# Substitutions at a nanobody interface with the molybdopterin synthase sulfur carrier subunit

The target is the molybdopterin synthase sulfur carrier subunit.

Target sequence: MFLHCKLIMNSSGCRSSEVKGNTVRTCDREECVYSRAAFMKSEVLVLYFAKSAELTGIKSETISVQSELSTLQLWQELEKLHPKLSAVRDQVVLAVRQEYVSLGDQRVILRDGDEVAIIPPLSGG

Starting nanobody, numbered sequentially along the chain: QLQLVESGGGLVQAGGSMRLSCAASRNIEDLATGWHRQAPGKQRELVAKIIEWATIYADSVKGRFTISRDNTKNTVYLQMNSLKVEDTAVYYCAARELLLLEPYWGQGTQVTVSS

Backbone model:
Amino acid sequence: MFLHCKLIMNSSGCRSSEVKGNTVRTCDREECVYSRAAFMKSEVLVLYFAKSAELTGIKSETISVQSELSTLQLWQELEKLHPKLSAVRDQVVLAVRQEYVSLGDQRVILRDGDEVAIIPPLSGG
Amino acid sequence: QLQLVESGGGLVQAGGSMRLSCAASRNIEDLATGWHRQAPGKQRELVAKIIEWATIYADSVKGRFTISRDNTKNTVYLQMNSLKVEDTAVYYCAARELLLLEPYWGQGTQVTVSS
């Protein structure tokens, strides 16, 4: 179950609670439950192109990750699974749902079935 | 152009099994392929997707449905076991280039699960 506040990001007075094993944030002004999305996980398909496919030995995989996270946190999860990816960290571009995203503090929301592409700048085979 | 033709749909009793097939007009090895379904009055939803050998399933079908494909036959399959009345829908095959937004769709095949 996913709970939403409509006027997210300028809320204060939110607090977390646990109901039936799920983390639920309750907001005084019905403005934020987005932190629940940050604790939930989604299954996503990761696509490795070019050098990243060589470094991982696979072209795709399904992983379970935090549903809301920064693109840097997402990259770090992939580096944990495939340590050799660190070789292209400074060169790689990510795409979420076919839209390029900057590696860094940018936040993304992932849903089950979303695709995350790892695209190094070189198209070498 | 890519053409997709579904087959294998029909009427089945609850608890039964059915296998859907989707024949593609060209090689699909490097495409994202999958199945969606649309029940009357509802939005089309993802059922299963396969890219290479990585698969993903909607929660409502996990453990009951299996997506696979045979690249030598340019065919994607959906094996549906333990069918329920709520699985009744038109099932659509989809195929998409990995970095592009728009999929190709098949015409759909009706699956009706009777109690």

Every structure here, and every gain, loss or tie, is a computational estimate rather than a measurement.

## Side chains in CDR3 and CDR2

The first variant is p.Leu100Tyr, in the binder's CDR3, where the leucine only grazes target Gln98. Under this substitution, the interface is predicted to become far weaker than in the starting design. The variant has no reliably modelled complex, and the leucine's faint contact does not explain so large a loss. Possibly the loop cannot accommodate a bulky ring here. Leu100 stays.

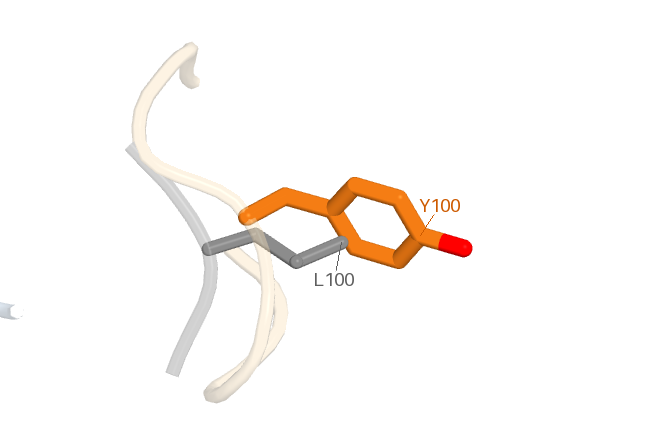
Binder p.Leu100Tyr overlaid on the earlier pose, with the old side chain gray and the new one orange; target residues, blue elsewhere, are too distant to be drawn. Each close-up shows one of several predicted models, with close polar atoms joined by dashes; the text follows the consensus of the predictions, so the two can differ.

In CDR2, p.Ile51Asn replaces an isoleucine that rests against target Leu45, Leu47 and Glu115 and hydrogen-bonds through its backbone to target Ser60. For this variant, the prediction is much looser binding, and no trustworthy pose emerges. Asparagine is close to isoleucine in size but polar, so it probably makes a poor partner for the leucines on the target's strand. Ile51 is kept.

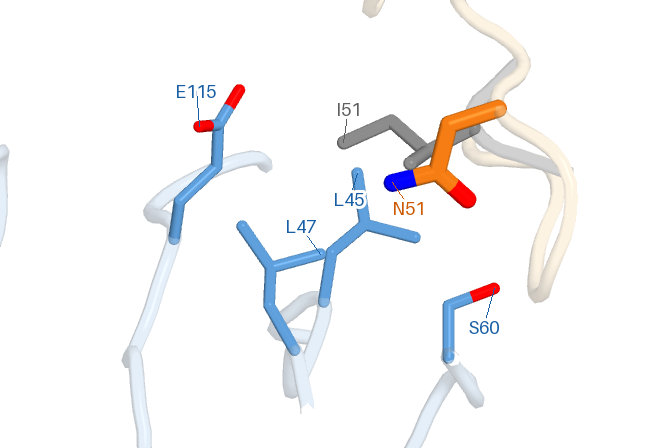
Binder p.Ile51Asn overlaid on the earlier pose, with target Leu45, Leu47, Ser60 and Glu115.

Back in CDR3, p.Arg96Tyr changes an arginine that forms a salt bridge with target Glu115. When introduced into this binder, it is predicted to impair binding severely, and the nanobody can no longer be placed with confidence. Tyrosine has no positive charge to offer the glutamate, so losing the salt bridge is the likely cause, though the ring may also fit badly. The arginine remains.

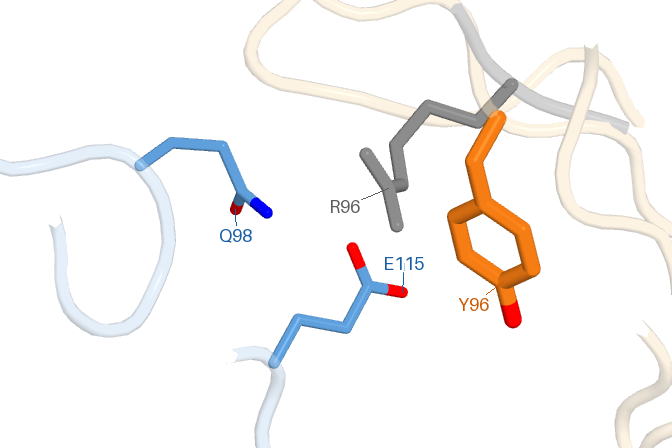
Binder p.Arg96Tyr overlaid on the earlier pose, with target Gln98 and Glu115.

## CDR2 between target Leu45 and Gly113

Binder Ile56 lies against target Glu43 and Leu45 on a strand and Gly113 in a loop. Introducing p.Ile56Ser sharply lowers the computed affinity. There is no dependable structure to inspect, but a small, polar serine would presumably leave much of this surface uncovered. The starting sequence is still the best design so far.

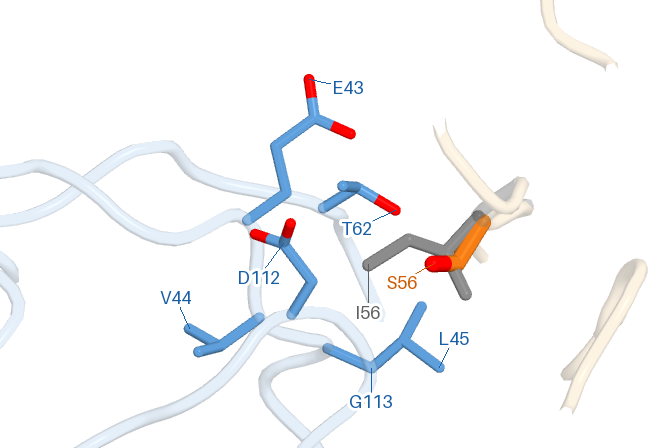
Binder p.Ile56Ser overlaid on the earlier pose, near target Glu43, Leu45, Asp112 and Gly113.

The substitution p.Ile56Tyr replaces the same isoleucine, with its contacts to target Glu43, Leu45 and Gly113. If the binder undergoes this change, its complex is expected to form more readily. Tyr56 keeps those partners and also reaches target Asp112, although binder Lys49 loses its contact with target Leu45. The larger side chain probably spans the space between strand and loop more fully, which also fits the result with serine. This variant becomes the best design so far.

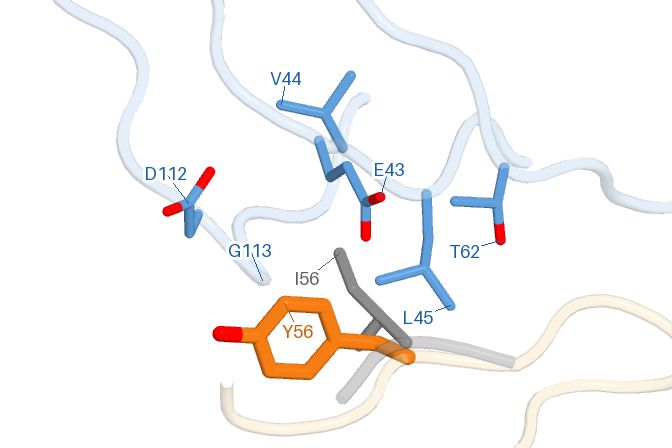
Binder p.Ile56Tyr among target Glu43, Leu45, Asp112 and Gly113.

## CDR2 along the strand from target Ser60 to Thr62

With Tyr56 in place, p.Trp53Glu changes a binder tryptophan that only brushes target Ser60. If we introduce it, what we see is tighter predicted binding. Glu53 makes equally little contact with Ser60 in this model, so the contacts do not explain the gain. One possibility is that a large hydrophobic ring with almost nothing to lie against is a liability, and a polar residue suits the spot better. Glu53 is carried forward along with Tyr56.

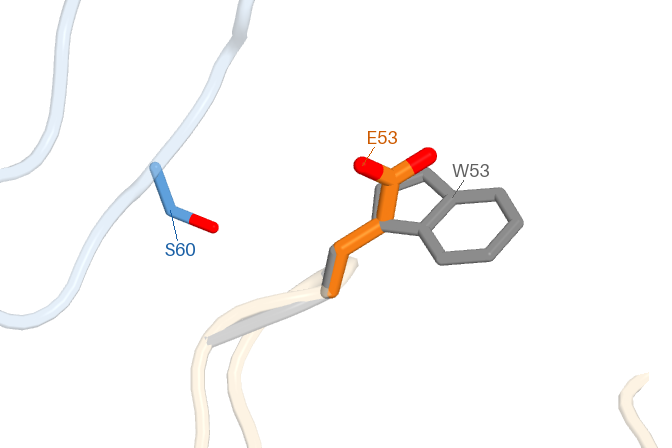
Binder p.Trp53Glu beside target Ser60.

Next, p.Glu53Asp shortens that glutamate, still at the fringe of target Ser60, while keeping its charge. Under this substitution, the modelled interface becomes neither clearly stronger nor clearly weaker. Asp53 has the same marginal contact, suggesting that the exact reach of the carboxylate matters little. Glu53 stays.

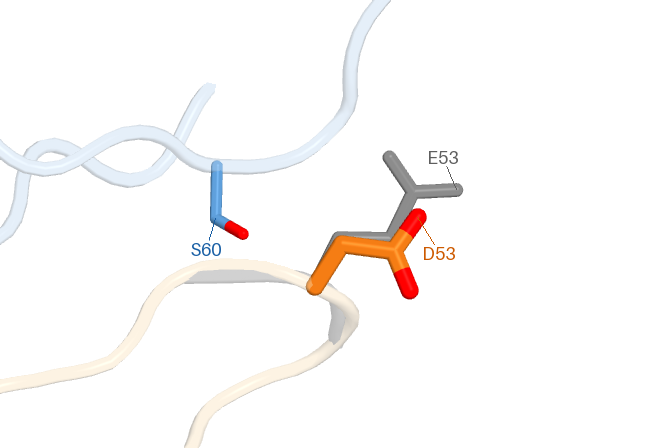
Binder p.Glu53Asp beside target Ser60.

One position along, p.Ala54Val enlarges a binder alanine that sits against target Ser60 and Glu61 and makes a backbone hydrogen bond to Ser60. Here the nanobody is predicted to bind far more loosely than the best design so far.

Val54 touches target Thr62 as well as Ser60 and Glu61, but its backbone hydrogen bond is gone. So are the backbone bonds from binder Ile51 to target Ser60 and from binder Thr55 to target Thr62. The branched side chain probably wedges CDR2 away from the strand, and the added contact is poor compensation for bonds that need a close approach. Ala54 is retained.

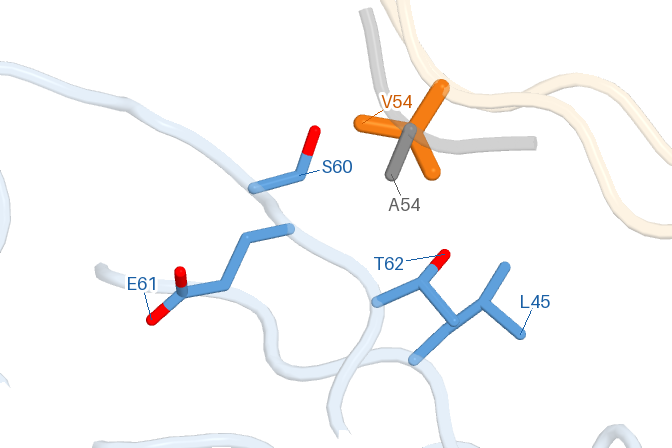
Binder p.Ala54Val with target Leu45, Ser60, Glu61 and Thr62.

## The rim at target Gln98 and the patch at Leu45 and Leu47

The variant p.Leu100Gln puts a flexible, polar side chain in place of the CDR3 leucine that skims target Gln98. When introduced into this binder, it has essentially no effect on predicted binding. Gln100 likewise makes only glancing contact, so the leucine's hydrophobicity seems to contribute little. The design keeps Leu100.

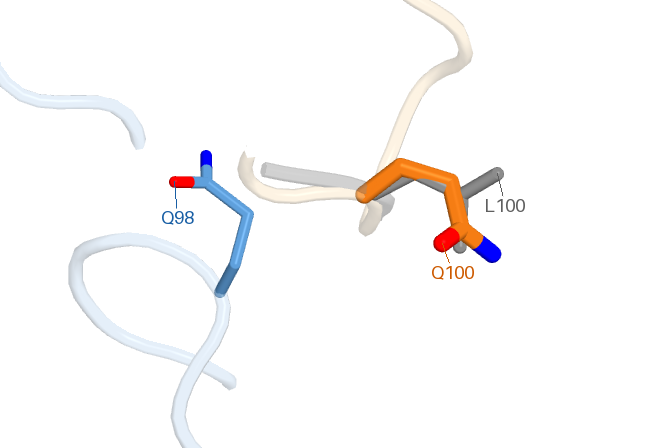
Binder p.Leu100Gln near target Gln98.

With p.Ile51Tyr, an aromatic ring replaces the binder isoleucine that contacts target Leu45, Leu47 and Glu115 and bonds through its backbone to Ser60. Introducing it greatly lowers the expected affinity and leaves the binding geometry uncertain. Tyrosine has plenty of nonpolar surface, so the likely trouble is its size and shape. Together with the asparagine result, this suggests a snug site that needs a compact hydrophobic residue. Ile51 stays.

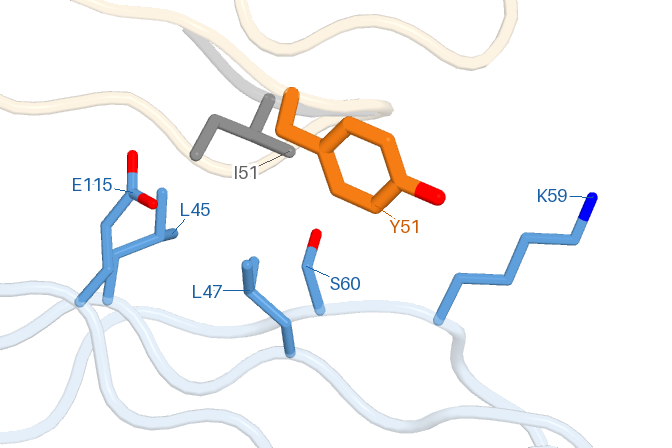
Binder p.Ile51Tyr overlaid on the earlier pose, with target Leu45, Leu47, Lys59, Ser60 and Glu115.

The substitution p.Leu100Gly removes altogether the binder side chain that lightly touches target Gln98. If the binder undergoes this change, the complex is predicted to form about as readily as before. Gly100 remains just within reach of Gln98. Since glutamine and glycine are both tolerated, the earlier tyrosine result more likely reflects the added ring than the missing leucine, although that variant was built on the starting design. Leu100 is again kept.

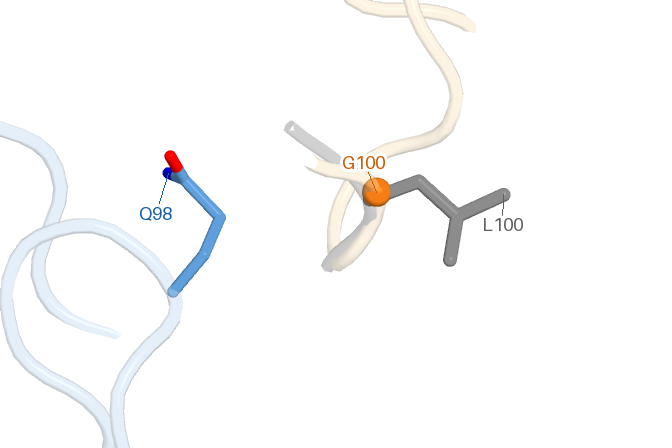
Binder p.Leu100Gly near target Gln98.

## Around target Lys59 and Phe49

In the best design so far, binder Glu52 lies against target Lys59, with no salt bridge modelled despite their opposite charges. If we introduce p.Glu52Tyr, we see tighter computed binding. Tyr52 contacts both Lys59 and Ser60 of the target. A lysine has a long hydrocarbon stem beneath its charged tip, and a flat ring may cover that stem better than glutamate does. Tyr52 joins Glu53 and Tyr56 in the best design so far.

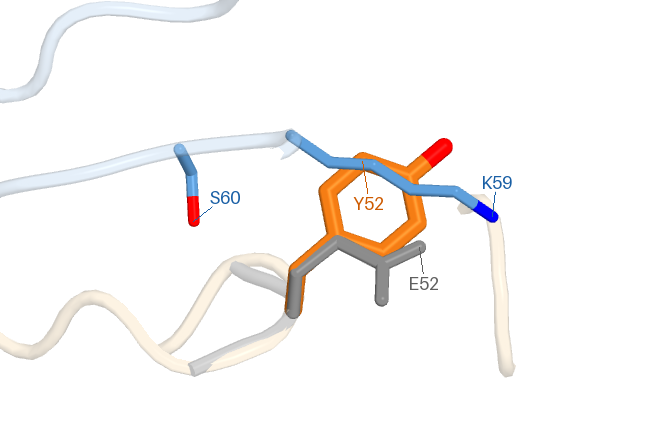
Binder p.Glu52Tyr with target Lys59 and Ser60.

In CDR3, p.Leu99Phe changes a leucine nestled against target Phe49 and Ile119. Under this substitution, the predicted strength of the interface stays about the same. Phe99 has the same partners, while binder Ala54 gains contact with target Leu45 and binder Leu98 loses contact with target Leu47. This hydrophobic patch appears to accept either side chain with small adjustments. Leu99 remains.

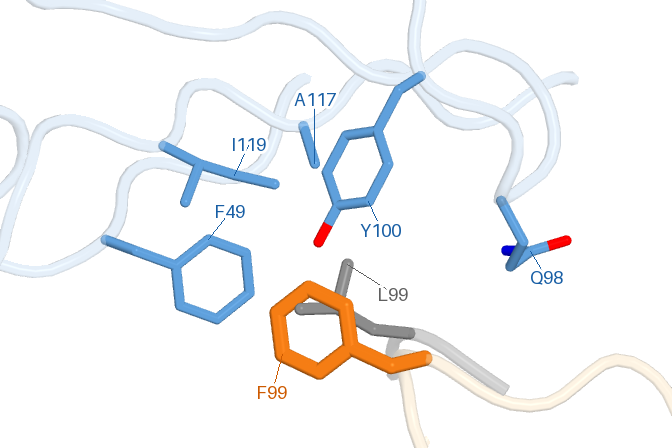
Binder p.Leu99Phe with target Phe49, Gln98, Tyr100, Ala117 and Ile119.

## Charged and aromatic side chains of CDR2

The variant p.Glu53Arg reverses the charge of binder Glu53, whose backbone hydrogen-bonds to target Ser60 in the current model. The prediction is that it binds much like the best design so far. Arg53 only skirts Ser60 and lacks that bond, at no evident cost. With glutamate, aspartate and arginine all acceptable, the earlier gain here probably comes from removing tryptophan rather than from adding negative charge. Glu53 is kept.

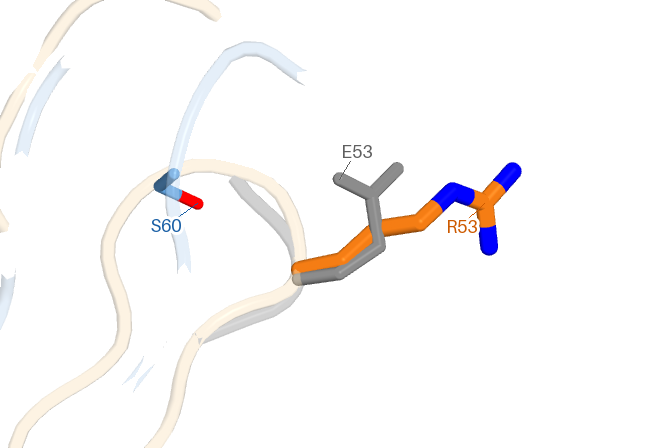
Binder p.Glu53Arg beside target Ser60.

The substitution p.Tyr56Phe takes the hydroxyl off the binder ring that covers target Glu43, Leu45, Asp112 and Gly113. When introduced, it makes no appreciable difference to modelled binding. Phe56 preserves all those contacts, which points to the ring as the source of the advantage over isoleucine. Tyr56 stays.

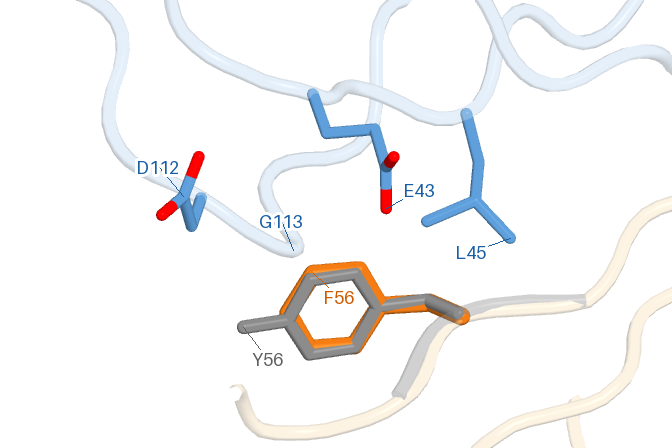
Binder p.Tyr56Phe among target Glu43, Leu45, Asp112 and Gly113.

Binder Tyr52 rests on target Lys59 and Ser60, and p.Tyr52Phe removes its hydroxyl. Introducing this change keeps the predicted affinity roughly level. Phe52 holds the same contacts, while binder Leu98 no longer touches target Leu47. The hydroxyl seems dispensable here too, but with nothing gained, Tyr52 is retained.

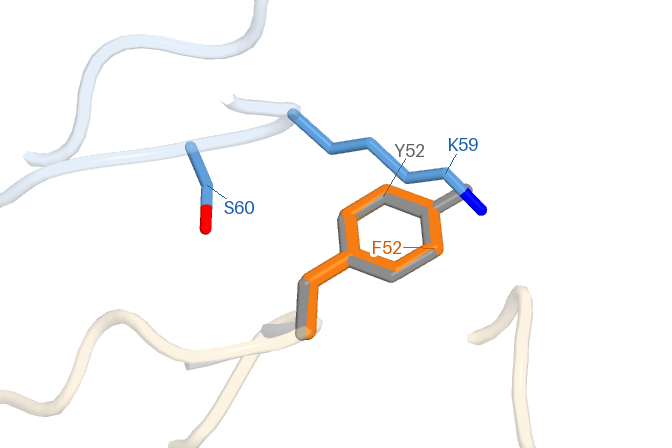
Binder p.Tyr52Phe with target Lys59 and Ser60.

With p.Tyr52Trp, a larger ring system replaces that same tyrosine against target Lys59 and Ser60. If the binder undergoes this substitution, its complex is expected to form about as readily as that of the best design so far.

Trp52 keeps those partners and extends to target Leu47 and Phe49. Binder Asp30 gains a salt bridge with target Lys59, and binder Glu53 now touches that lysine and hydrogen-bonds to the backbone of target Ser60. Binder Leu98, meanwhile, loses its contact with target Leu47. The tryptophan may partly be taking over surface that CDR3 already covers, which would help explain why the extra contacts bring no predicted benefit. Tyr52 stays.

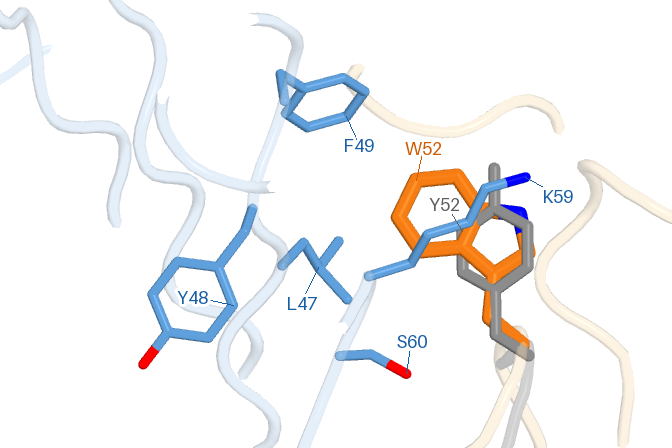
Binder p.Tyr52Trp with target Leu47, Tyr48, Phe49, Lys59 and Ser60.

## The interface as a whole

The best design overall carries p.Glu52Tyr + p.Trp53Glu + p.Ile56Tyr, all in CDR2. It is predicted to bind far better than the starting design, and its interface is modelled with confidence.

Final nanobody sequence: QLQLVESGGGLVQAGGSMRLSCAASRNIEDLATGWHRQAPGKQRELVAKIIYEATYYADSVKGRFTISRDNTKNTVYLQMNSLKVEDTAVYYCAARELLLLEPYWGQGTQVTVSS

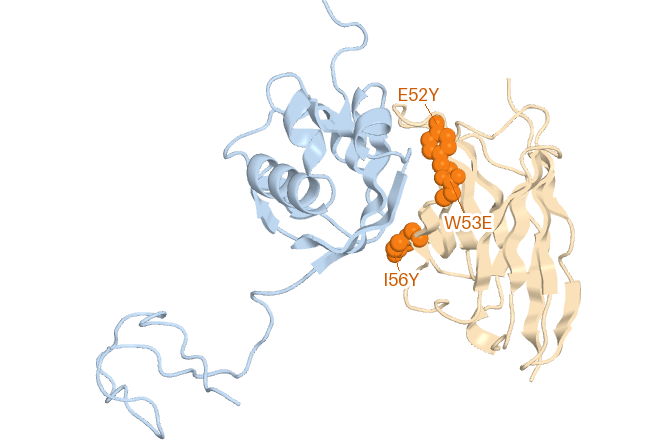
The whole final complex, with the target pale blue, the binder pale orange and the side chains that differ from the start shown as orange spheres.

The predictions favor a binder whose CDR2 lies close along the target's strand, with backbone hydrogen bonds from binder residues 51, 53 and 54 to target Ser60 and from binder Thr55 to target Thr62. That arrangement goes with a compact, hydrophobic isoleucine at binder position 51 and a small alanine at 54. Aromatic rings are favored nearby: tyrosine, phenylalanine or tryptophan at binder position 52, against target Lys59, and tyrosine or phenylalanine at 56, between target Leu45 and the loop at Asp112 and Gly113.

They also favor keeping binder Arg96 paired with target Glu115. The model shows further salt bridges from binder Lys49 to target Glu115 and from binder Lys62 to target Glu43, though no variant tests them. Binder Leu98 and Leu99 cover the hydrophobic surface of target Leu47, Phe49 and Ile119, and phenylalanine serves about equally well at 99. At the rim, binder position 53 accepts either charge, and position 100 accepts leucine, glutamine or glycine.

On these predictions, the things to avoid in the binder are a polar or oversized residue at 51, added bulk at 54, a small polar residue at 56, loss of the arginine at 96, and large rings at the rim, namely tryptophan at 53 and tyrosine at 100.